The starting design was an 86-residue, three-helix minibinder modelled against a pseudouridine synthase. Computation was the sole source of the structures and binding effects described here, and nothing was measured.

Target sequence: MARSVTAFCRSTWTLPQAPLPQRTPWGGAEATTPRRTAPASGVRHTRAVSAPTATPILPPEVLFSAESYHVLNKPPLWLTHQVHARFEVPDALGWARATLGEPELAPAHRLDRETSGVLILTRSSSAARGFHRLFLDRRVEKTYLAIVHGQPAWEEVTLDAPLGFLGLSDTNSIRVRQGVVPDGKPAVTHFEVLGRRGAYALLRCSPRTGRMHQLRAHLAHLGHPMVGDKIYGPHPEAFVQFVQTGLTPALLRTLQLPRQALHAHEVAFPFGGTTVRHTAPFPADLQAFWDAAG

Starting design: MFSEKFKRNYREFRNLLEALVYEDSDYDDELVDHLAKIIIKLRGMEDEKEKEIFKKMAKLLGEFLRENDKEAGEKFERIIEEEERR

Here is the predicted structure of the unmutated complex.
Amino acid sequence: MARSVTAFCRSTWTLPQAPLPQRTPWGGAEATTPRRTAPASGVRHTRAVSAPTATPILPPEVLFSAESYHVLNKPPLWLTHQVHARFEVPDALGWARATLGEPELAPAHRLDRETSGVLILTRSSSAARGFHRLFLDRRVEKTYLAIVHGQPAWEEVTLDAPLGFLGLSDTNSIRVRQGVVPDGKPAVTHFEVLGRRGAYALLRCSPRTGRMHQLRAHLAHLGHPMVGDKIYGPHPEAFVQFVQTGLTPALLRTLQLPRQALHAHEVAFPFGGTTVRHTAPFPADLQAFWDAAG
Amino acid sequence: MFSEKFKRNYREFRNLLEALVYEDSDYDDELVDHLAKIIIKLRGMEDEKEKEIFKKMAKLLGEFLRENDKEAGEKFERIIEEEERR
Repeated sequence: MARSVTAFCRSTWTLPQAPLPQRTPWGGAEATTPRRTAPASGVRHTRAVSAPTATPILPPEVLFSAESYHVLNKPPLWLTHQVHARFEVPDALGWARATLGEPELAPAHRLDRETSGVLILTRSSSAARGFHRLFLDRRVEKTYLAIVHGQPAWEEVTLDAPLGFLGLSDTNSIRVRQGVVPDGKPAVTHFEVLGRRGAYALLRCSPRTGRMHQLRAHLAHLGHPMVGDKIYGPHPEAFVQFVQTGLTPALLRTLQLPRQALHAHEVAFPFGGTTVRHTAPFPADLQAFWDAAG
Repeated sequence: MFSEKFKRNYREFRNLLEALVYEDSDYDDELVDHLAKIIIKLRGMEDEKEKEIFKKMAKLLGEFLRENDKEAGEKFERIIEEEERR
């Protein structure tokens, strides 16, 4: 397989009117810190907008180690895992295997590239089977923190709304986009407002199912998409633009964050006859955005 | 020369691949079925050169899926092979 979508397509052919973009921000950008934008020189960062300088993307942190598993704090913009080191992007599994000297580590689950927070790595095949059963039986409770556009009128809501692909219509330029559809798969998420500041709110999100993009699609359906979400945010062409141009200063101003404002804050599961909980602290970049939102 | 339909379908396939690579999503049965439906729809080309290109794209997507989830890749490939026998 080619090292990136661009390299993959270039090795196949070149289209006459739509050459593949030579892009580094997402294929190579996850291996590098996003470039500082051209100056909005005398313009001060607004108190209601993202932090003016992004917190550097640090490598994963080991939050906890047990005999059978590790818990990482996955940074945003790192993949959970790549099977081969074919892309010039960092991944948490590869980092952990090398740093901890444990080539047998395997992910118990995955987080989206732009999602930060708790990631469980198993240390043996028997641990992997055990965690697989826990996830399959829905015995792993997950809590996320999200910063969303707008302030919900509700304090909490449980959304029971099936999710599926939005179809193969000509108007859907992002074929993996999920939406609430009658024939979708069951999807249930509980949301609780933790705070409201300016044009934003901070939510606790508790998915009871694990559908693709579930939190992102459910929040968009409620009219409160995540800040920085390139696919489900208030700017529906943002992802296609991102693929074509990278994260330009103009696009970053539109998105307000270089990544979706979603953090896998806590997991809880039965282990050794009791309930074990692991928490990743709210990340500095989202904290800075939230502090500035007021 | 490629038709306008082919150029549009190629661009949509590229966007699909870039989203899959970028998002790093799980490759469950629903996604695999959806990807297969997309490829089958995009193969509706009349020109033999265009058809051959999309066959190569389907093969490469199957290889990509195998690298990320062996079972998902095998399922995708079986769906595409069954469709080609028709």

The binder's first helix ran across the target's Trp13, Val5, Phe239 and Phe242. The loop after it placed the binder's Glu23 and Asp24 in salt bridges with the target's Arg216 and Arg110. The second helix lay against the target's Phe165 and Arg175, and the third against its Phe8, Trp13 and Arg86. Every replacement below was made in the binder.

## Variant 1: position 21

For Val21Glu, the model predicted essentially unaltered binding. Valine, in the first helix, had rested against the target's Val5 and Phe87. Glutamate instead hydrogen-bonded to the target's Thr6 and the backbone of Val5, while the binder shifted and its Glu23 lost a backbone hydrogen bond with the target's Arg113. Polar gains may have offset the losses, and valine stayed.

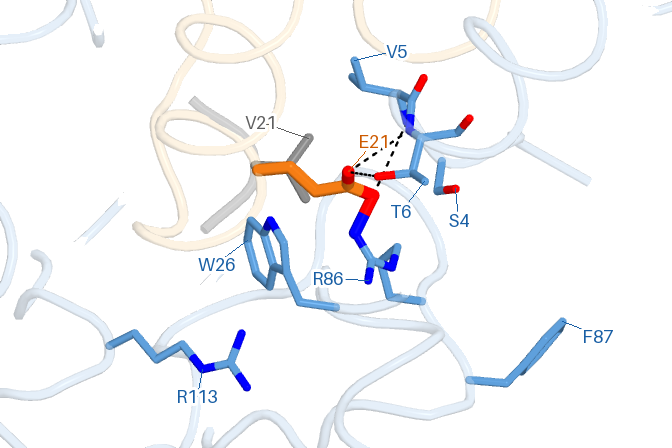
Val21Glu near the target's Val5, Thr6 and Phe87, with the old side chain gray, the new one orange and target residues blue. Each close-up shows one of several predicted models, with close polar atoms joined by dashes; the description keeps to bonds found in a majority of the models.

## Variant 2: position 67

Glu67Leu against the best design so far was a tie in predicted binding. Glutamate, in the third helix, had touched the target's Met1 and His84 and formed a salt bridge with Arg86. Leucine kept only the His84 contact, which suggested that this salt bridge contributed little overall. The replacement was not retained.

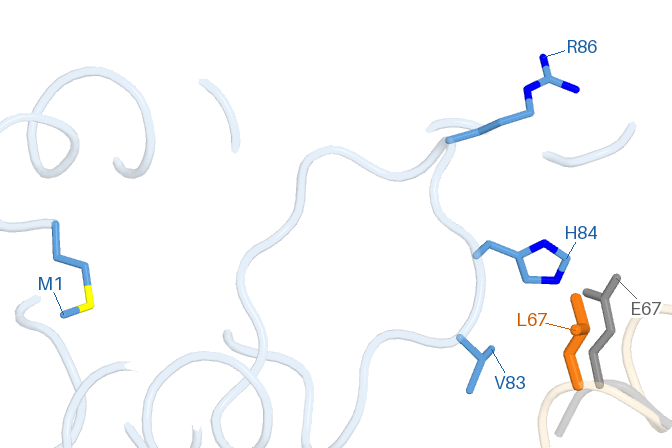
Glu67Leu beside the target's Met1, His84 and Arg86.

## Variant 3: positions 14, 17 and 67

Together, Arg14Lys, Leu17Ile and Glu67Pro reduced predicted affinity. Lys14 lost arginine's contact with the target's Leu20, and position 17 moved from the target's Val5 to Trp13 as the binder repositioned. Pro67 met only the target's Val83. Proline lacks the backbone hydrogen a helix needs and may have distorted this one, but its effect could not be separated from the others. All three were dropped.

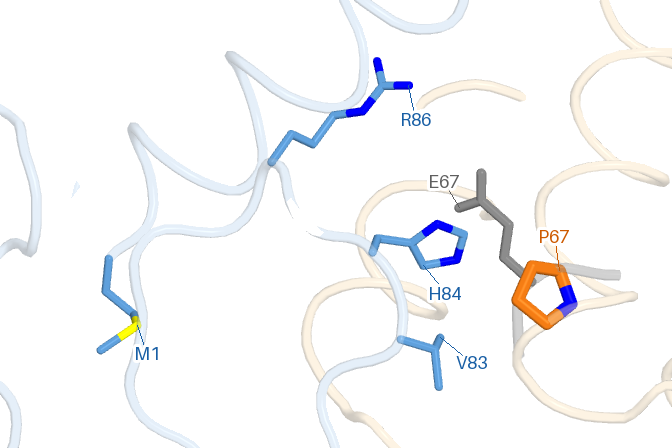
Glu67Pro with the target's Val83, His84 and Arg86.

## Variant 4: position 6

Taken alone, Phe6Glu was expected to bind about as tightly as the best design so far. This first-helix phenylalanine had only grazed the target's Trp13, and glutamate found no lasting partner. A peripheral position would explain the tolerance, although a few contacts elsewhere lapsed, including the binder's Arg14 with the target's Leu20. Phenylalanine remained.

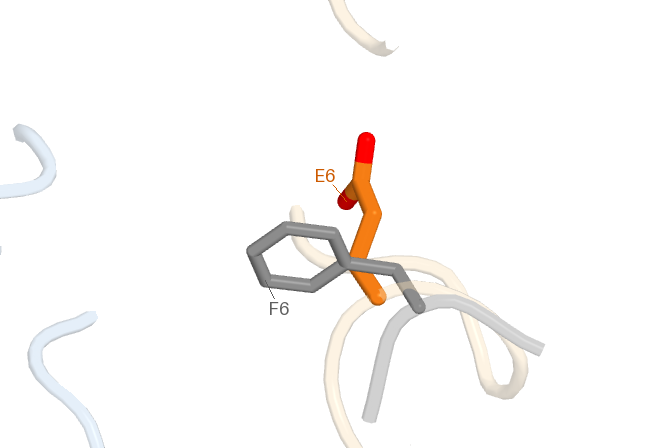
Phe6Glu, with the old binder laid onto the new pose and no target residue near enough to draw.

## Variant 5: position 12

Glu12Asn was a predicted improvement on the best design so far. Glutamate, in the first helix, had formed a salt bridge with the target's Arg175. Asparagine still lay against that arginine and added a hydrogen bond to the backbone of the target's Asp170. The binder's Arg8 also reached Asp170, and its Arg14 reached the target's Cys9.

A neutral amide can donate hydrogen bonds as well as accept them, and it may have suited a loop carrying both charges better than an acid did. Asn12 was carried forward.

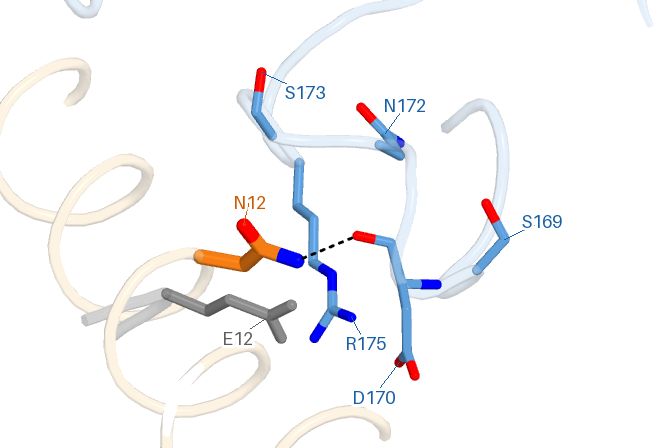
Glu12Asn among the target's Asp170, Ser173 and Arg175.

## Variant 6: positions 11, 16 and 22

With Arg11Trp, Leu16Tyr and Tyr22Val, all in the first helix, the modelled interaction was greatly weakened. Trp11 gained the target's Leu20 and Pro21, and Tyr16 kept leucine's partners, Arg175 and Val176. Val22 still touched the target's Phe239 and Phe242 and gained Val5, but lost tyrosine's contact with Trp26 and its hydrogen bond to Glu114.

The binder moved, separating its Arg8 from the target's Asp170. Losing tyrosine's ring and hydroxyl was a plausible cause, though the two bulkier side chains could also have contributed. None was kept.

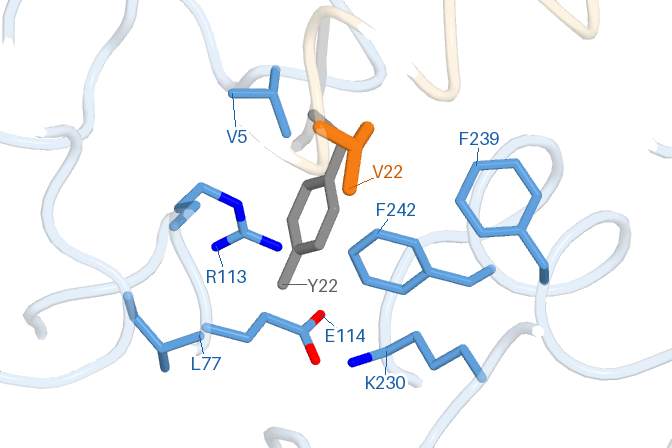
Tyr22Val near the target's Arg113, Glu114, Phe239 and Phe242.

## Variant 7: positions 24, 38 and 67

For Asp24Thr, Ile38Tyr and Glu67Leu, the model predicted improved binding. In the loop, Thr24 gave up aspartate's salt bridge with the target's Arg110 and only brushed Val176 and Met212. In the second helix, position 38 moved from the target's Leu168 to Arg175, whose flat, charged end can interact favorably with an aromatic ring. Leu67 exchanged a backbone hydrogen bond to the target's His84 for contact with Phe8 and Arg86.

The binder resettled, bringing its Tyr10 to the target's Leu20 and its Glu18 to Phe239. Glu67Leu alone had been neutral in the starting design, so the gain may have depended on the other replacements or the new arrangement. All three joined Asn12 in the best design so far.

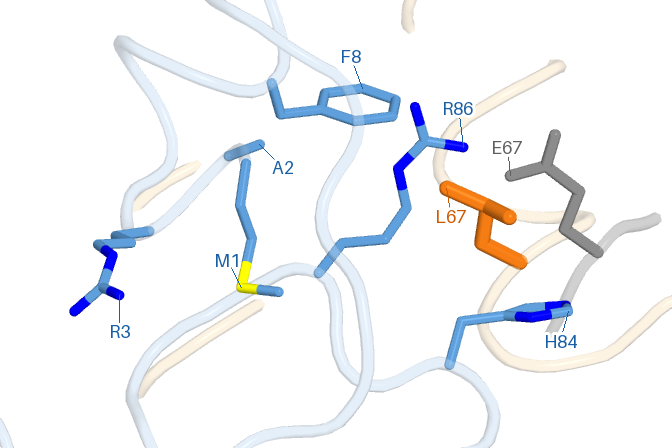
Glu67Leu with the target's Phe8, His84 and Arg86.

## Variant 8: position 17

Leu17Arg against the best design so far gave the predicted advantage to the existing design. Leucine had nestled against the target's Val5, whereas arginine lay against Trp13. The binder shifted, and its Ile53 and Lys56 lost Trp13 while its Leu61 and Phe64 gained it. Isoleucine in variant 3 had also ended up at Trp13, so leucine's shape may have mattered as well as its nonpolar character. Leucine stayed.

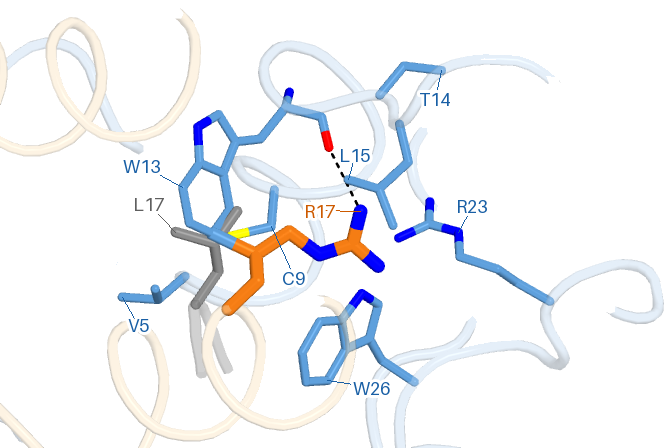
Leu17Arg with the target's Val5, Cys9 and Trp13.

## Variant 9: position 60

The Leu60Met replacement was neutral with respect to predicted affinity. Both side chains reached from the third helix to the target's Phe8, Cys9, Thr12 and Trp13, although the binder's Ile53 lost the target's Pro16. One nonpolar side chain apparently stood in for another of similar size. Leucine was retained.

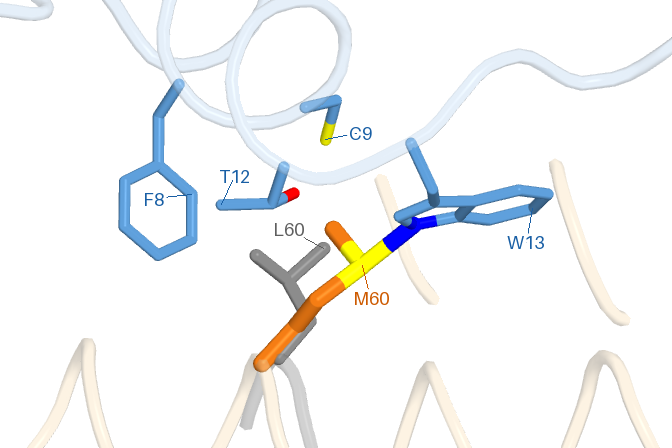
Leu60Met against the target's Phe8, Cys9, Thr12 and Trp13.

## Variant 10: positions 2, 18 and 60

Taken together, Phe2Tyr, Glu18Ser and Leu60Val were expected to bind about as tightly as the best design so far. Near the binder's N-terminus, Tyr2 lost phenylalanine's contacts with the target's Pro16 and Pro19. Ser18, in the first helix, kept the target's Phe239 and Val243 but not Val5, and Val60 merely skimmed its Phe8. The thinner contacts did not explain the even result, and none of these replacements was adopted.

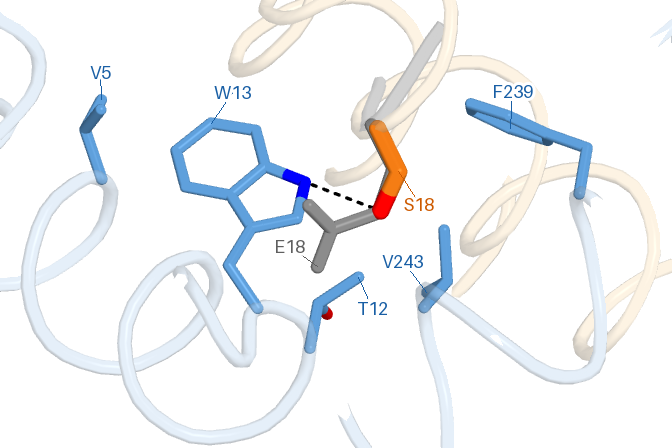
Glu18Ser near the target's Val5, Phe239 and Val243.

## Variant 11: positions 21, 41 and 60

Val21Glu, Lys41Glu and Leu60Val were a predicted regression from the best design so far. Glu21 left the target's Phe87 for Val5 and Arg86, again bonding to the Val5 backbone. In the second helix, Glu41 still touched the target's Leu168 but lost lysine's hydrogen bond to its backbone. Val60 reached only the target's Trp13, and the binder changed position.

Glutamate cannot donate a hydrogen bond to a backbone carbonyl as lysine can. Since the other two replacements had each appeared in a tie, Lys41Glu was a reasonable suspect, though never tested alone. The set was discarded.

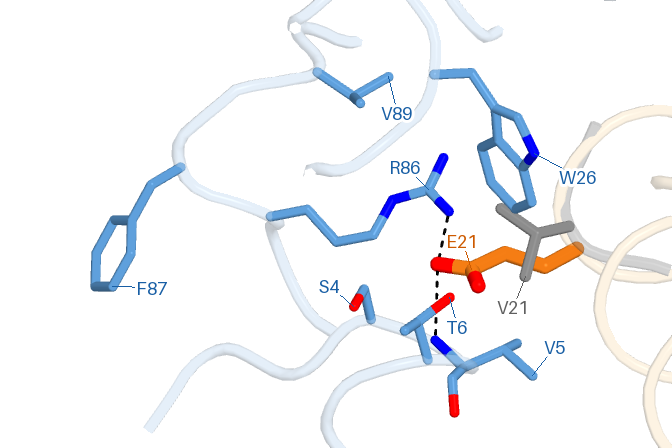
Val21Glu beside the target's Val5, Arg86 and Phe87.

## Variant 12: positions 18, 31 and 38

In the variant with Glu18Phe, Leu31Glu and Tyr38Phe, the predicted interaction was much weaker. Phe18 kept the target's Val243 but lost Val5 and Phe239. Glu31, in the second helix, put a charge against the target's Phe165, where leucine had offered a nonpolar surface. Phe38 kept the target's Arg175 and added Leu168.

The binder shifted, breaking the salt bridge between its Arg8 and the target's Asp170. Bulk at 18 or charge at 31 could have been responsible. None of the three went forward.

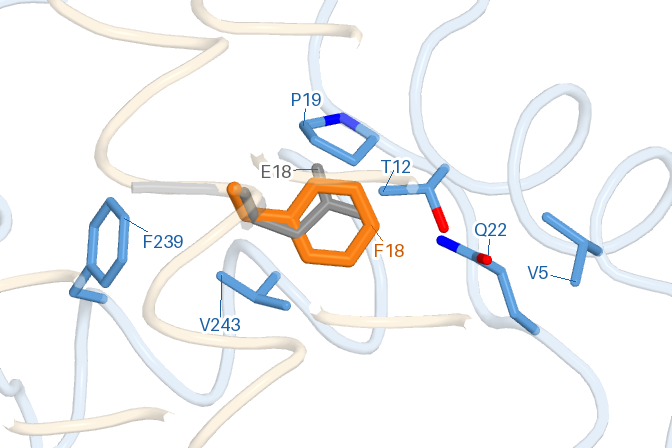
Glu18Phe with the target's Val5, Phe239 and Val243.

## Variant 13: positions 14, 22 and 57

For Arg14Gln, Tyr22Asn and Met57Trp, the model predicted impaired binding. Gln14 made only faint contact with the target's Leu20 and Thr6. Asn22 lost the target's Phe239 and Phe242 and just brushed Trp26 and Arg113. In the third helix, Trp57 failed to hold methionine's contact with the target's Trp13, which the binder's Ile53 and Lys56 also lost. Packing thinned at all three sites, so the cost may have been shared. The replacements were dropped.

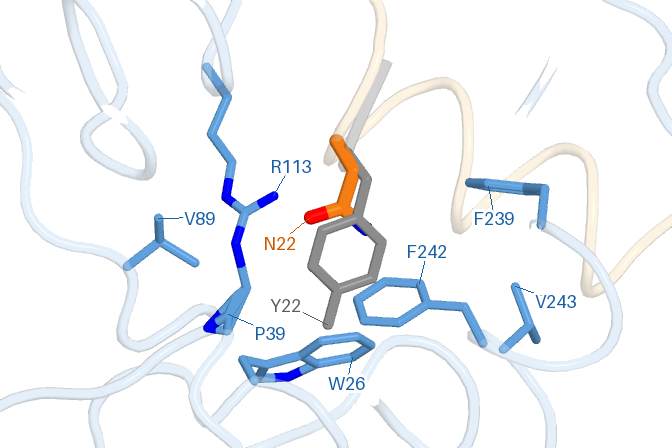
Tyr22Asn near the target's Trp26, Arg113, Phe239 and Phe242.

## Variant 14: position 64

Phe64Asp against the best design so far gave a large predicted advantage to the existing design. Phenylalanine, in the third helix, had lain against the target's Phe8 and Phe87. Aspartate lost both and formed a salt bridge with the target's Arg86, while the binder moved and its Arg8 again parted from the target's Asp170. The new charge pair apparently could not make up for the aromatic packing. Phenylalanine stayed.

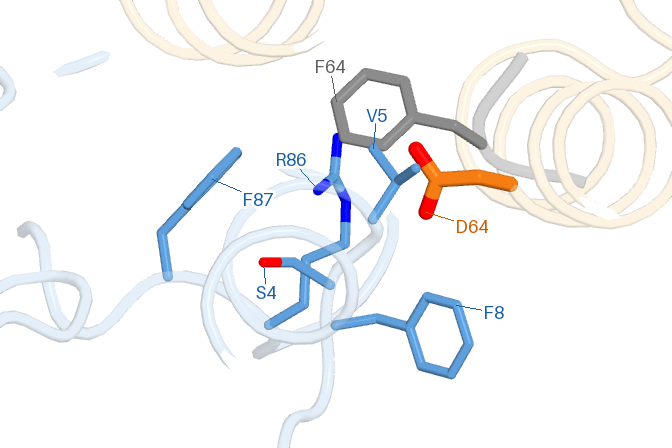
Phe64Asp with the target's Phe8, Arg86 and Phe87.

## Variant 15: position 60

The Leu60Val replacement left predicted affinity about the same. Valine kept the target's Phe8 and Trp13 but lost Cys9 and Thr12, suggesting that the full reach of leucine was unnecessary. This also made it unlikely that Leu60Val alone explained variant 11. Leucine remained.

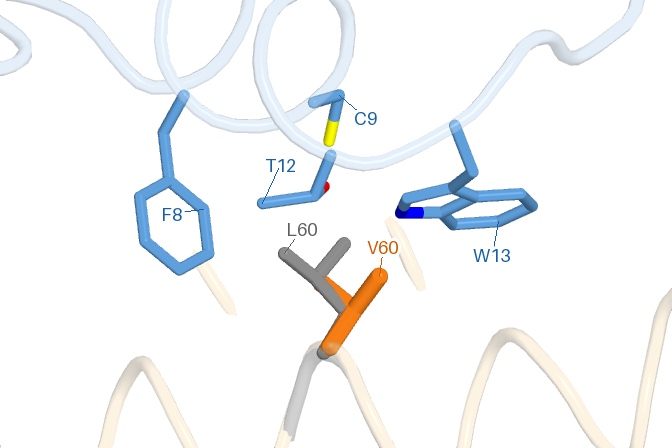
Leu60Val against the target's Phe8, Cys9, Thr12 and Trp13.

## The resulting design

The overall best was variant 7, carrying Glu12Asn, Asp24Thr, Ile38Tyr and Glu67Leu. It was predicted to bind far better than the starting design, with a confidently modelled interface.

Final design: MFSEKFKRNYRNFRNLLEALVYETSDYDDELVDHLAKYIIKLRGMEDEKEKEIFKKMAKLLGEFLRLNDKEAGEKFERIIEEEERR

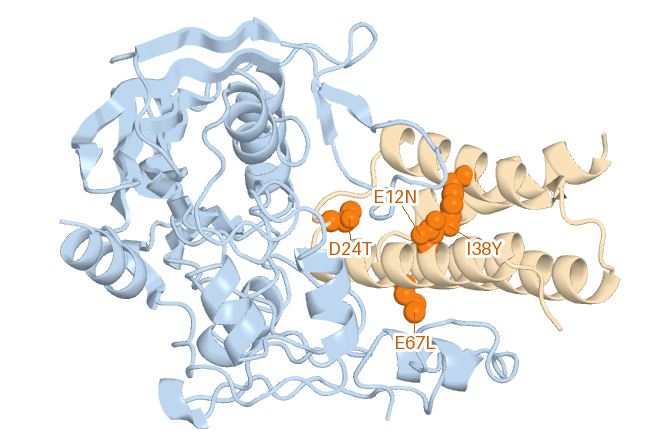
The whole final complex, with the target pale blue, the binder pale orange and side chains that differ from the start as orange spheres.

## What the predictions favored

The predictions favored nonpolar cover for the target's N-terminal region and Phe87. Single replacements gave the clearest evidence, supporting the binder's aromatic Phe64 against the target's Phe8 and Phe87, and its Leu17 against Val5. Position 60 accepted leucine, methionine or valine.

Combined replacements gave less certain support to the binder's Tyr22 against the target's Phe239 and Phe242, Leu31 against Phe165, Met57 against Trp13, Arg14 against Leu20, and Lys41 as a donor to the Leu168 backbone.

Near the target's Asp170 and Arg175, neutral asparagine was preferred to glutamate at binder position 12. The binder's Arg8 lost contact with Asp170 in all three large predicted declines, although that may have been a symptom of repositioning. The binder's Thr24, Tyr38 and Leu67 were favored as a set.

The changes to avoid were aspartate at binder position 64, arginine at 17 and, more tentatively, small side chains at 22. Salt bridges were a poor guide by themselves: both predicted improvements gave one up, and Phe64Asp gained one while faring far worse.